# Substitutions in a minibinder against a Spore coat protein U/FanG domain-containing protein

The target is a Spore coat protein U/FanG domain-containing protein from Aphanizomenonaceae.

Target sequence: MSLRPFFIASSLILSPLAAIGFGSAAFAQATSTSNIPLGITVPARATINAVATSQAANLENAIQFSQVGLQYAKIADFTVSTNVTTATLTTTSTNAGALKNSNNDTIPYKIAVSLDGSLTQPFEYKTLENYSFPFGNNSNLDLHIEINNTGSIKAGTYSDTLTLTLSAGS

Starting binder sequence: GTFAKARHYRDGDREYAINFIYHIEPDGTVRVEARKFEVRRDADGNWSYRLLRERDVDPDDVDRVR

This is the structural model for those sequences.
């Protein structure tokens, strides 16, 4: 039998005497900090909304085939929305940047992008390539086509399908 | 760098645009290229253009080029 009753808990605590003598705490100031790590993952988002102009499917209304040389038309309005600093616009087409008729005759074309409503026509037209834009939310843009009327374009109904793909983070 | 300004004007029933493309060379020299277009608009306000000519112009003459 071993445990003595303890009055230890009861050392009740000479508190009264201590309290009287030492109730006024020292005024030293110390700084204490705690770090709470926080985190969130926000998914990358990229959306594109494009509306073809009436000229896009009817380029004979915009291109004067009686006139030889470089001719241009606006073919779409589009809006880009993304939550990344840089999104990539990829342009591809069924016929690799050419309008094609039923006899496989082709009309090659180039494209360019400008700010929506700009009165300055684009001055750098390119074959279909990746474009990288520093997009913010709701960028409004115009799509333009360049066609060279060589004077020797064969008759027929020519078509192509242009695909605009916007990717975040690539 | 490169940048552009545009001027639109009418002459009778025809509309024209001139793009002035400013090229600032590494040595600071400025070269200006003028591209003149015939401009047409459809009923929806969509623009089409035909390149008429393309030439270098003196930067001091830009305001007088048509």

All structures and binding outcomes here are computed predictions, with no experimental measurements behind them.

## A17H/Y49R

What does A17H/Y49R, in the binder's second and fourth strands, do to the starting design?

Result: Predicted affinity is far lower, so the start remains the running best. Binder Y49 pairs its backbone with target Y72 and rests against Y72 and Q121, while binder A17 only grazes Q121. The variant cannot be placed reliably, but flexible, charged arginine may be a poor replacement for a flat ring.

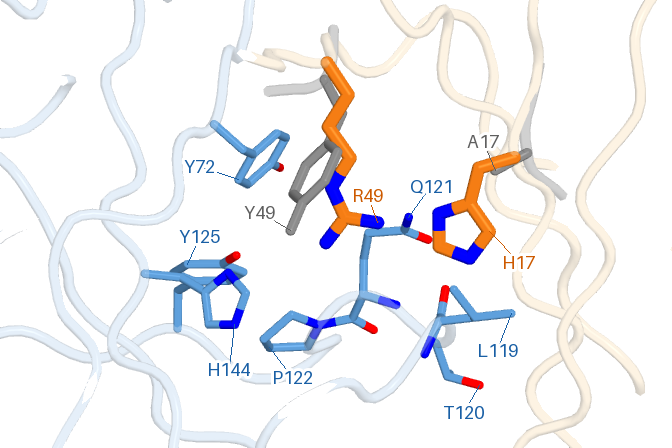
Y49R and A17H overlaid on the earlier pose near target Y72 and Q121, with old side chains gray, new ones orange and target residues blue. Only one of the repeated predictions is pictured each time, with dashes for its possible hydrogen bonds; the discussion ignores those that don't recur across predictions.

## R35V/R50K

How does the binder respond when R35V/R50K replaces arginines in its third and fourth strands?

Result: This design has lower predicted affinity and is set aside. Binder R35 hydrogen-bonds to the backbone of target F123, and binder R50 lies against target Q67 and Q71. The new contacts are uncertain. Valine's side chain cannot hydrogen-bond and lysine has less reach than arginine, so either could be responsible.

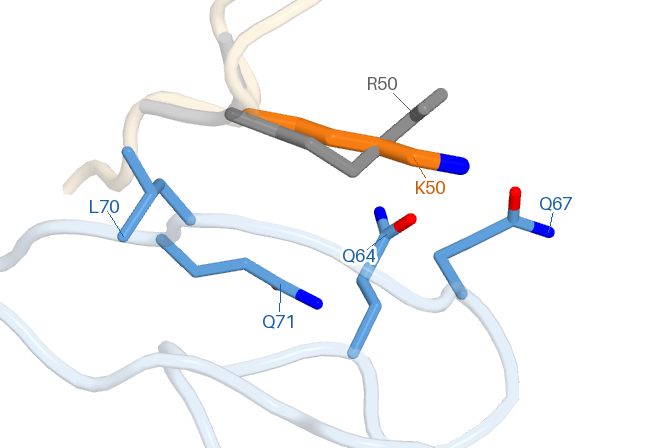
R50K superimposed on the earlier pose, beside target Q64, Q67 and Q71.

## A17I/Y49F

What happens when A17I/Y49F makes both binder positions more hydrophobic?

Result: Predicted affinity falls far below the running best, and neither substitution is kept. Phenylalanine retains the ring that meets target Y72 and Q121 but lacks the hydroxyl, while isoleucine adds bulk beside Q121. Without a dependable model of the complex, lost polarity and crowding are both possibilities.

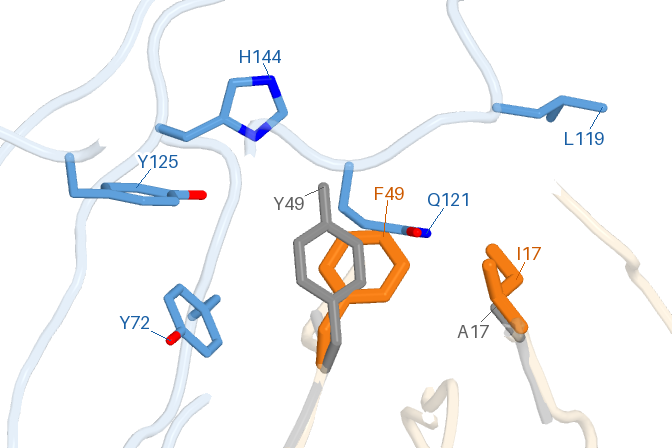
Y49F and A17I on the earlier pose, with target Y72, L119 and Q121.

## R35K/Y49F

How do the conservative substitutions R35K/Y49F fare?

Result: They give much lower predicted affinity and are dropped. Lysine preserves the charge of binder R35, but may not reproduce its hydrogen bond to the target F123 backbone. Binder Y49 also loses its hydroxyl, and the uncertain placement leaves the cause open.

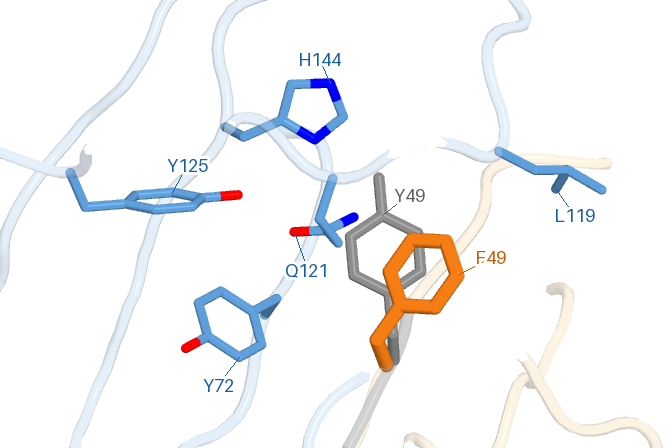
Y49F among target Y72, L119, Q121 and Y125.

## D44N/Y49R

What follows from D44N/Y49R, which neutralizes a binder loop residue and adds positive charge to the fourth strand?

Result: Computed affinity is far lower, and the start stands. Binder D44 hydrogen-bonds to target S54, a bond that neutral asparagine might weaken. No trustworthy arrangement emerges. Both designs containing Y49R fare very poorly, which casts suspicion on removing the ring beside target Y72 without isolating that change.

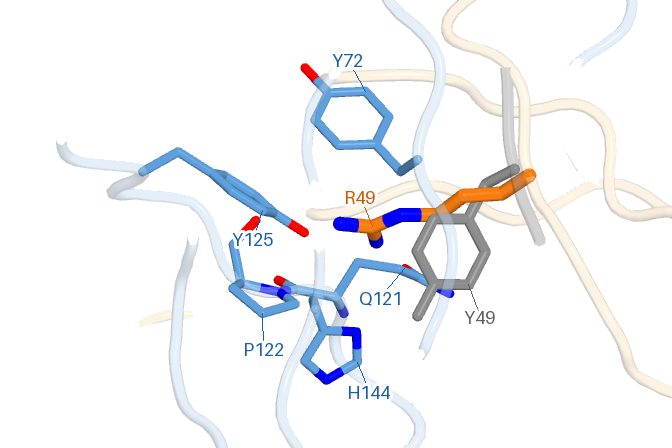
Y49R overlaid on the earlier pose, near target Y72, Q121 and P122.

## E38D/L51V

What comes of shortening side chains in the binder's third and fourth strands with E38D/L51V?

Result: Predicted affinity is lower, so the pair is discarded. Binder E38 hardly reaches target Q64, whereas binder L51 both pairs its backbone with target L70 and nestles against it. Valine suits strands but may be too short for that hydrophobic contact, although the variant's position is unresolved.

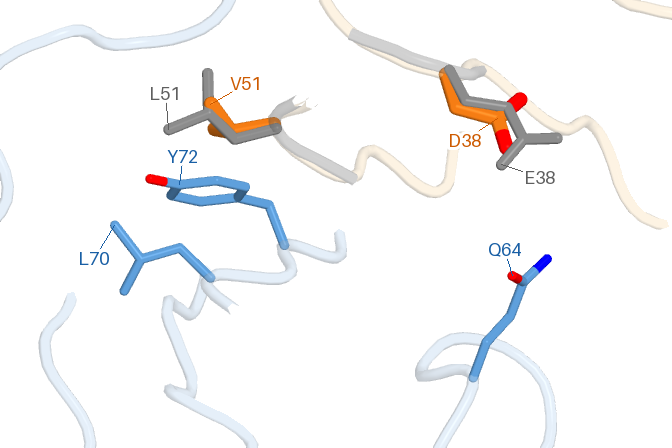
L51V and E38D on the earlier pose, with target Q64, L70 and Y72.

## A6F/N19T

How does A6F/N19T, in the binder's first and second strands, compare with the running best?

Result: Its predicted affinity is far lower, and it goes no further. Binder A6 sits against target T120, and binder N19 hydrogen-bonds to the backbone of target Q121. Phenylalanine could crowd this target loop and threonine could fall short of it, but there is no reliable complex to confirm either.

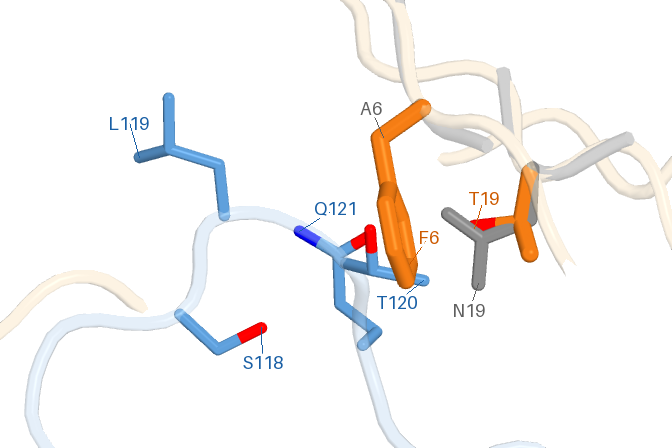
A6F and N19T superimposed on the earlier pose, beside target L119, T120 and Q121.

## E38R/R50E

What is the effect of reversing two binder charges with E38R/R50E?

Result: The swap lowers predicted affinity and is not retained. The original side chains face neutral target glutamines, Q64 for binder E38 and Q67 and Q71 for binder R50, so no salt bridge to the target is evidently at stake. Glutamate may offer less packing surface than arginine, though the new geometry is unclear.

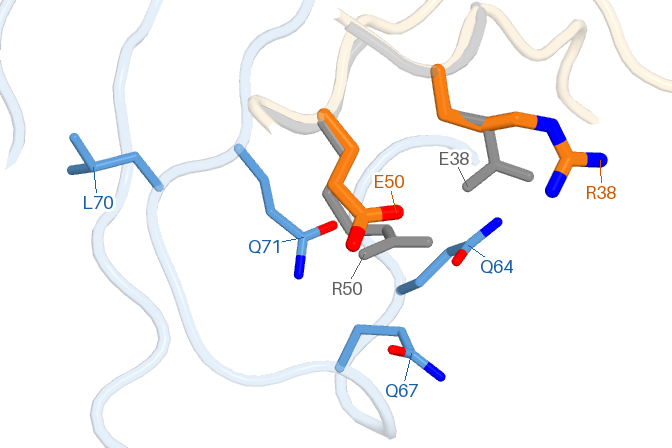
R50E and E38R on the earlier pose, with target Q64, Q67 and Q71.

## I21L/Y49F

What does I21L/Y49F do by moving a branch in the binder's second strand and removing a hydroxyl in its fourth?

Result: Modelled affinity is lower, leaving the running best unchanged. Binder I21 leans on target F123, and leucine may fit that ring differently, but the variant has no well-defined placement. The loss is smaller than in the other Y49F designs, suggesting that the accompanying substitutions matter.

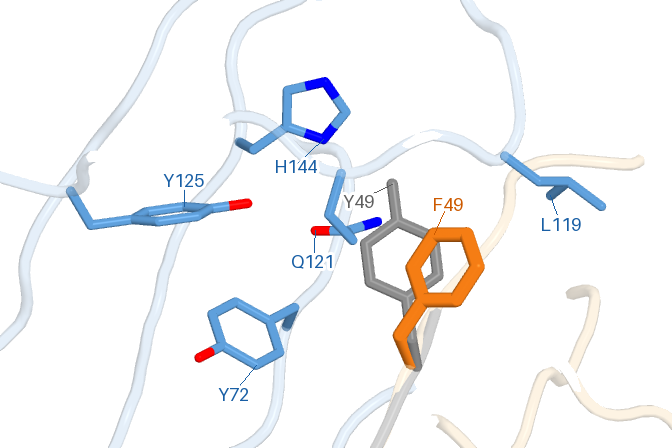
Y49F beside target Y72, Q121, Y125 and H144.

## A6I/F37Y

How does enlarging residues in the binder's first and third strands with A6I/F37Y turn out?

Result: Predicted affinity is much lower, and both are left behind. Isoleucine adds bulk where binder A6 meets target T120, and tyrosine adds a polar group where binder F37 meets target Y72. The new contacts are unknown, but this result and the A6F design together suggest limited room at position 6.

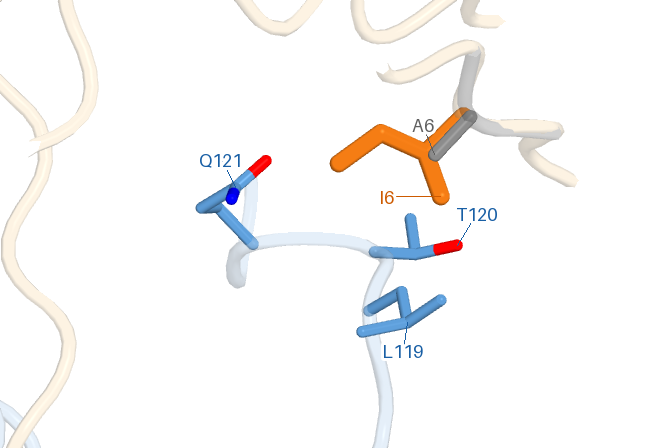
A6I overlaid on the earlier pose, near target L119, T120 and Q121.

## S48N/R50H

What happens with S48N/R50H, both in the binder's fourth strand?

Result: The design is far lower in predicted affinity, so the start is retained. Binder S48 tucks against target A62 and A73, where asparagine may be too large. Histidine may also lack the reach of binder R50 toward target Q67 and Q71. Both readings are tentative because the binding arrangement is uncertain.

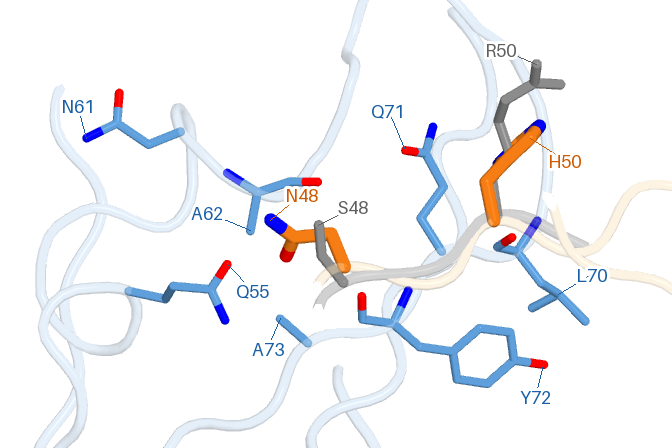
R50H and S48N on the earlier pose, with target A62, Q71 and A73.

## E38L/W47R

What does E38L/W47R bring, removing an acid from the binder's third strand and placing arginine in its fourth?

Result: Predicted affinity is higher, and this design becomes the running best. Like the tryptophan, binder R47 hydrogen-bonds through its backbone to target Q55 and lies against target L119. It loses the backbone pairing with target K74 but gains a hydrogen bond to the target S118 backbone. Arginine plausibly suits this spot because its long stem can pack while its tip donates hydrogen bonds.

Binder L38, like the glutamate, only brushes target Q64, and binder F37 gains contact with target Q121. The contacts point toward W47R, but neither substitution is tested alone.

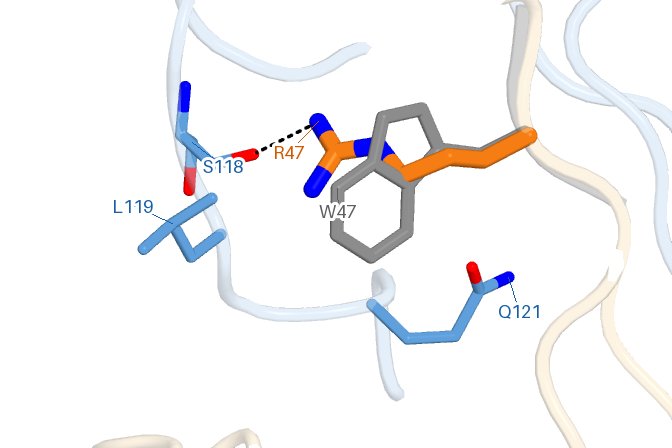
W47R with target S118, L119 and Q121.

## R50Y/L51M

With E38L/W47R carried forward, how does R50Y/L51M in the fourth strand fare?

Result: Predicted affinity is lower than the running best's, and the new pair is dropped. Binder Y50 stays against target Q67 and Q71, but trades the hydrogen bond that R50 now makes to target Q64 for one to the target V68 backbone. Binder M51 preserves backbone pairing and packing with target L70. The trade may be unfavorable, or methionine's flexibility may carry a cost.

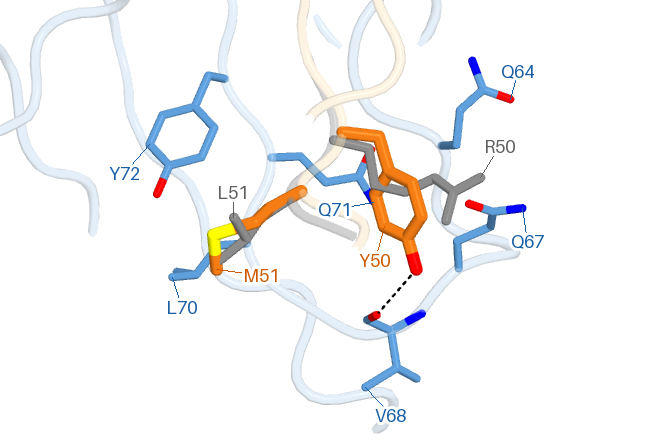
R50Y and L51M near target Q64, Q67, V68, L70 and Q71.

## D42N/S48G

What changes when D42N/S48G removes a charge from the binder's third strand and a side chain from its fourth?

Result: Computed affinity is far lower, so the running best holds. Binder D42 hydrogen-bonds to target S54 and touches Q55, whereas N42 turns to target N61 and bonds to its backbone. Binder G48 merely skims target A62 and Y72, giving up serine's packing against A62 and A73. Hydrogen bonds from binder R40 to target A62 and from binder R50 to target Q64 also disappear. Glycine may loosen the strand, though the shift at position 42 could contribute too.

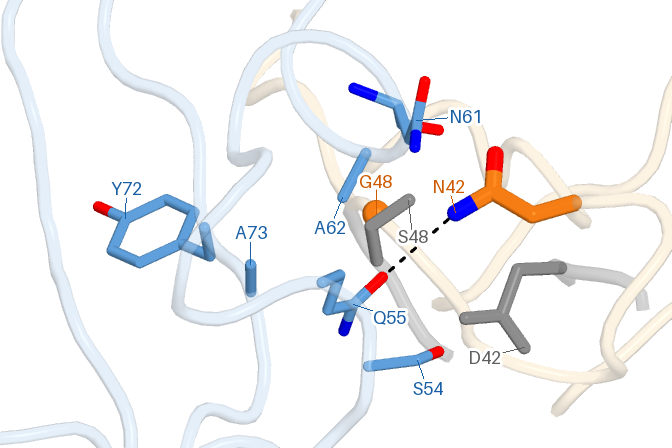
S48G and D42N with target S54, Q55, N61, A62 and A73.

## A6P/L38I

What is the outcome of A6P/L38I, in the binder's first and third strands?

Result: The pair has lower predicted affinity and is not adopted. Binder P6 still meets target T120, while binder I38 loses leucine's faint contact with target Q64. Binder N46 and Y49 even gain hydrogen bonds, to target Q55 and L119 respectively, so the contacts do not explain the decline. Proline lacks a backbone NH and may strain the strand.

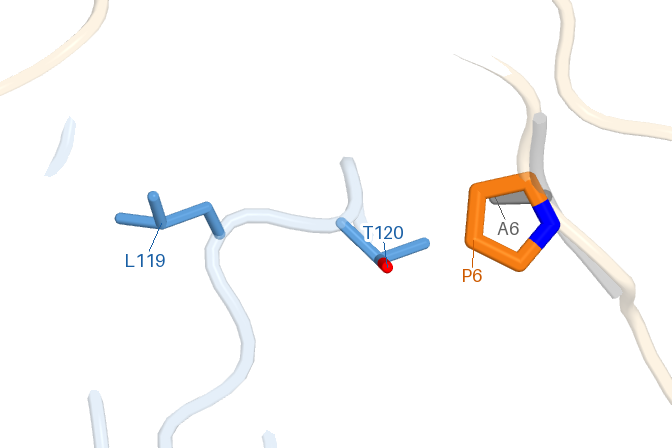
A6P beside target L119 and T120.

## H8I/R50K

How does H8I/R50K, in the first and fourth strands, affect the binder?

Result: Predicted affinity ends up far lower, and the design is set aside. Binder H8 rests on target L119 and hydrogen-bonds to its backbone, a bond that isoleucine's side chain cannot make. Lysine may also miss the bond from binder R50 to target Q64. The modelled complex is too uncertain to confirm either explanation.

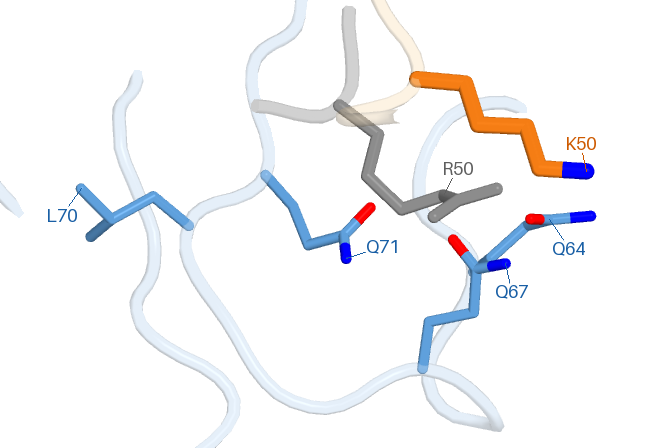
R50K with target Q64, Q67, L70 and Q71.

## D44S/L51W

What happens when D44S/L51W shrinks a binder loop residue and enlarges one in the fourth strand?

Result: Much lower predicted affinity leaves the running best in place. Serine may not reach target S54 as binder D44 does, and tryptophan may be too bulky to preserve the pairing of binder L51 with target L70. Where this variant sits is unresolved.

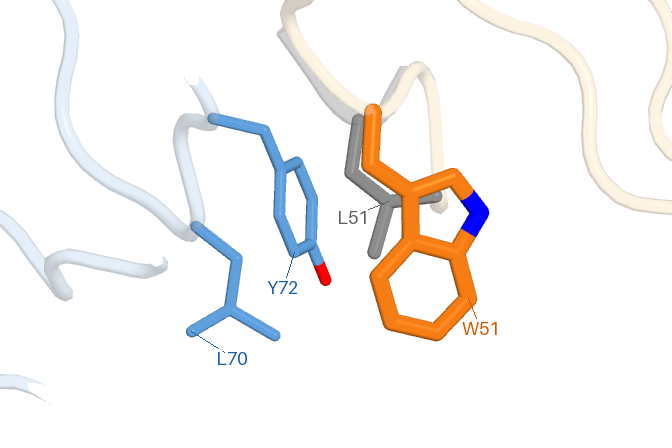
L51W next to target L70 and Y72.

## N46L/R64K

What does N46L/R64K do, in the binder's fourth strand and its helix?

Result: Predicted affinity is far higher, and both substitutions join the running best. Binder N46 contacts target T53 and Q55, while L46 keeps only Q55. Binder D42 gains a hydrogen bond to that same glutamine. Neither arginine nor lysine at binder position 64 makes lasting contact with the target.

Leucine favors strands more than asparagine does and may steady this region against target Q55. Still, these modest contact changes do not fully explain so large a gain, and an indirect effect of R64K cannot be excluded.

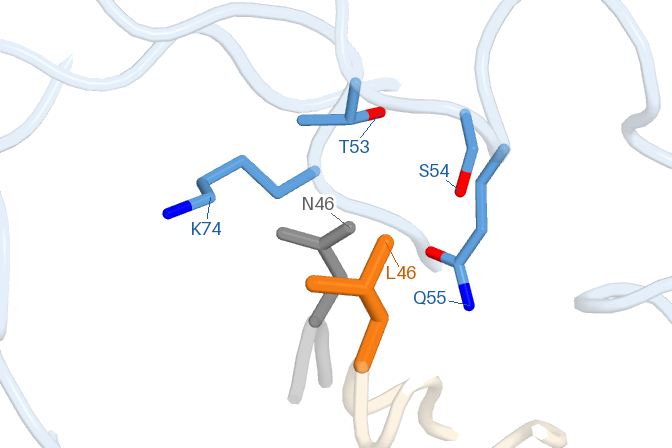
N46L with target T53, S54, Q55 and K74.

## E38L/N46L/W47R/R64K

The overall best design carries these four substitutions. Its interface is modelled with confidence, and its predicted affinity is far higher than the start's.

Final binder sequence: GTFAKARHYRDGDREYAINFIYHIEPDGTVRVEARKFLVRRDADGLRSYRLLRERDVDPDDVDKVR

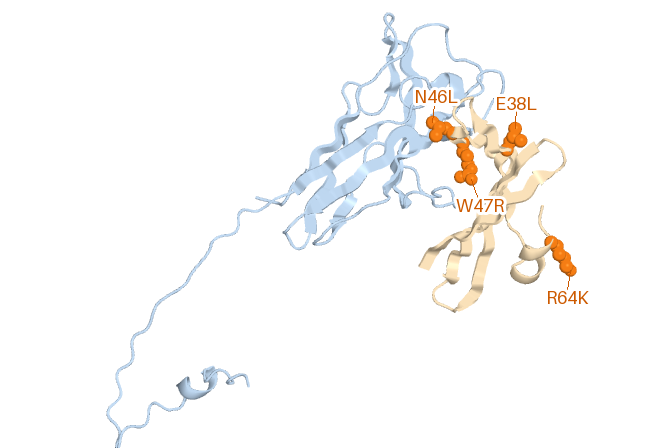
The whole final complex, with the target pale blue, the binder pale orange and the side chains of E38L/N46L/W47R/R64K as orange spheres.

## What does this target want from a binder?

The predictions favor a binder strand that pairs with the target's strand at L70 and Y72, with tyrosine at binder position 49, arginine at 50 and leucine at 51. Beside it, binder F37 supplies an aromatic ring against target Y72 and Q121.

Along the target loop from L119 to F123, they favor polar side chains that bond to the target backbone, namely binder H8, N19 and R35. Packing there comes from the binder's small T2, A4 and A6 and its hydrophobic I21. Elsewhere, binder R40 and S48 bond to the backbone of target A62, and the acidic binder D42 and D44 bond to target Q55 and S54.

Leucines at binder positions 38 and 46, arginine at 47 and lysine at 64 are favored together, although only L46 is among the final model's clear contacts.

The predictions disfavor designs with bulk or proline at binder position 6, asparagine or glycine at 48, or the replacements tried for Y49, R50, L51 and the hydrogen-bonding residues above, even conservative ones. Because every design changes two residues at once, these preferences for single positions remain inferences.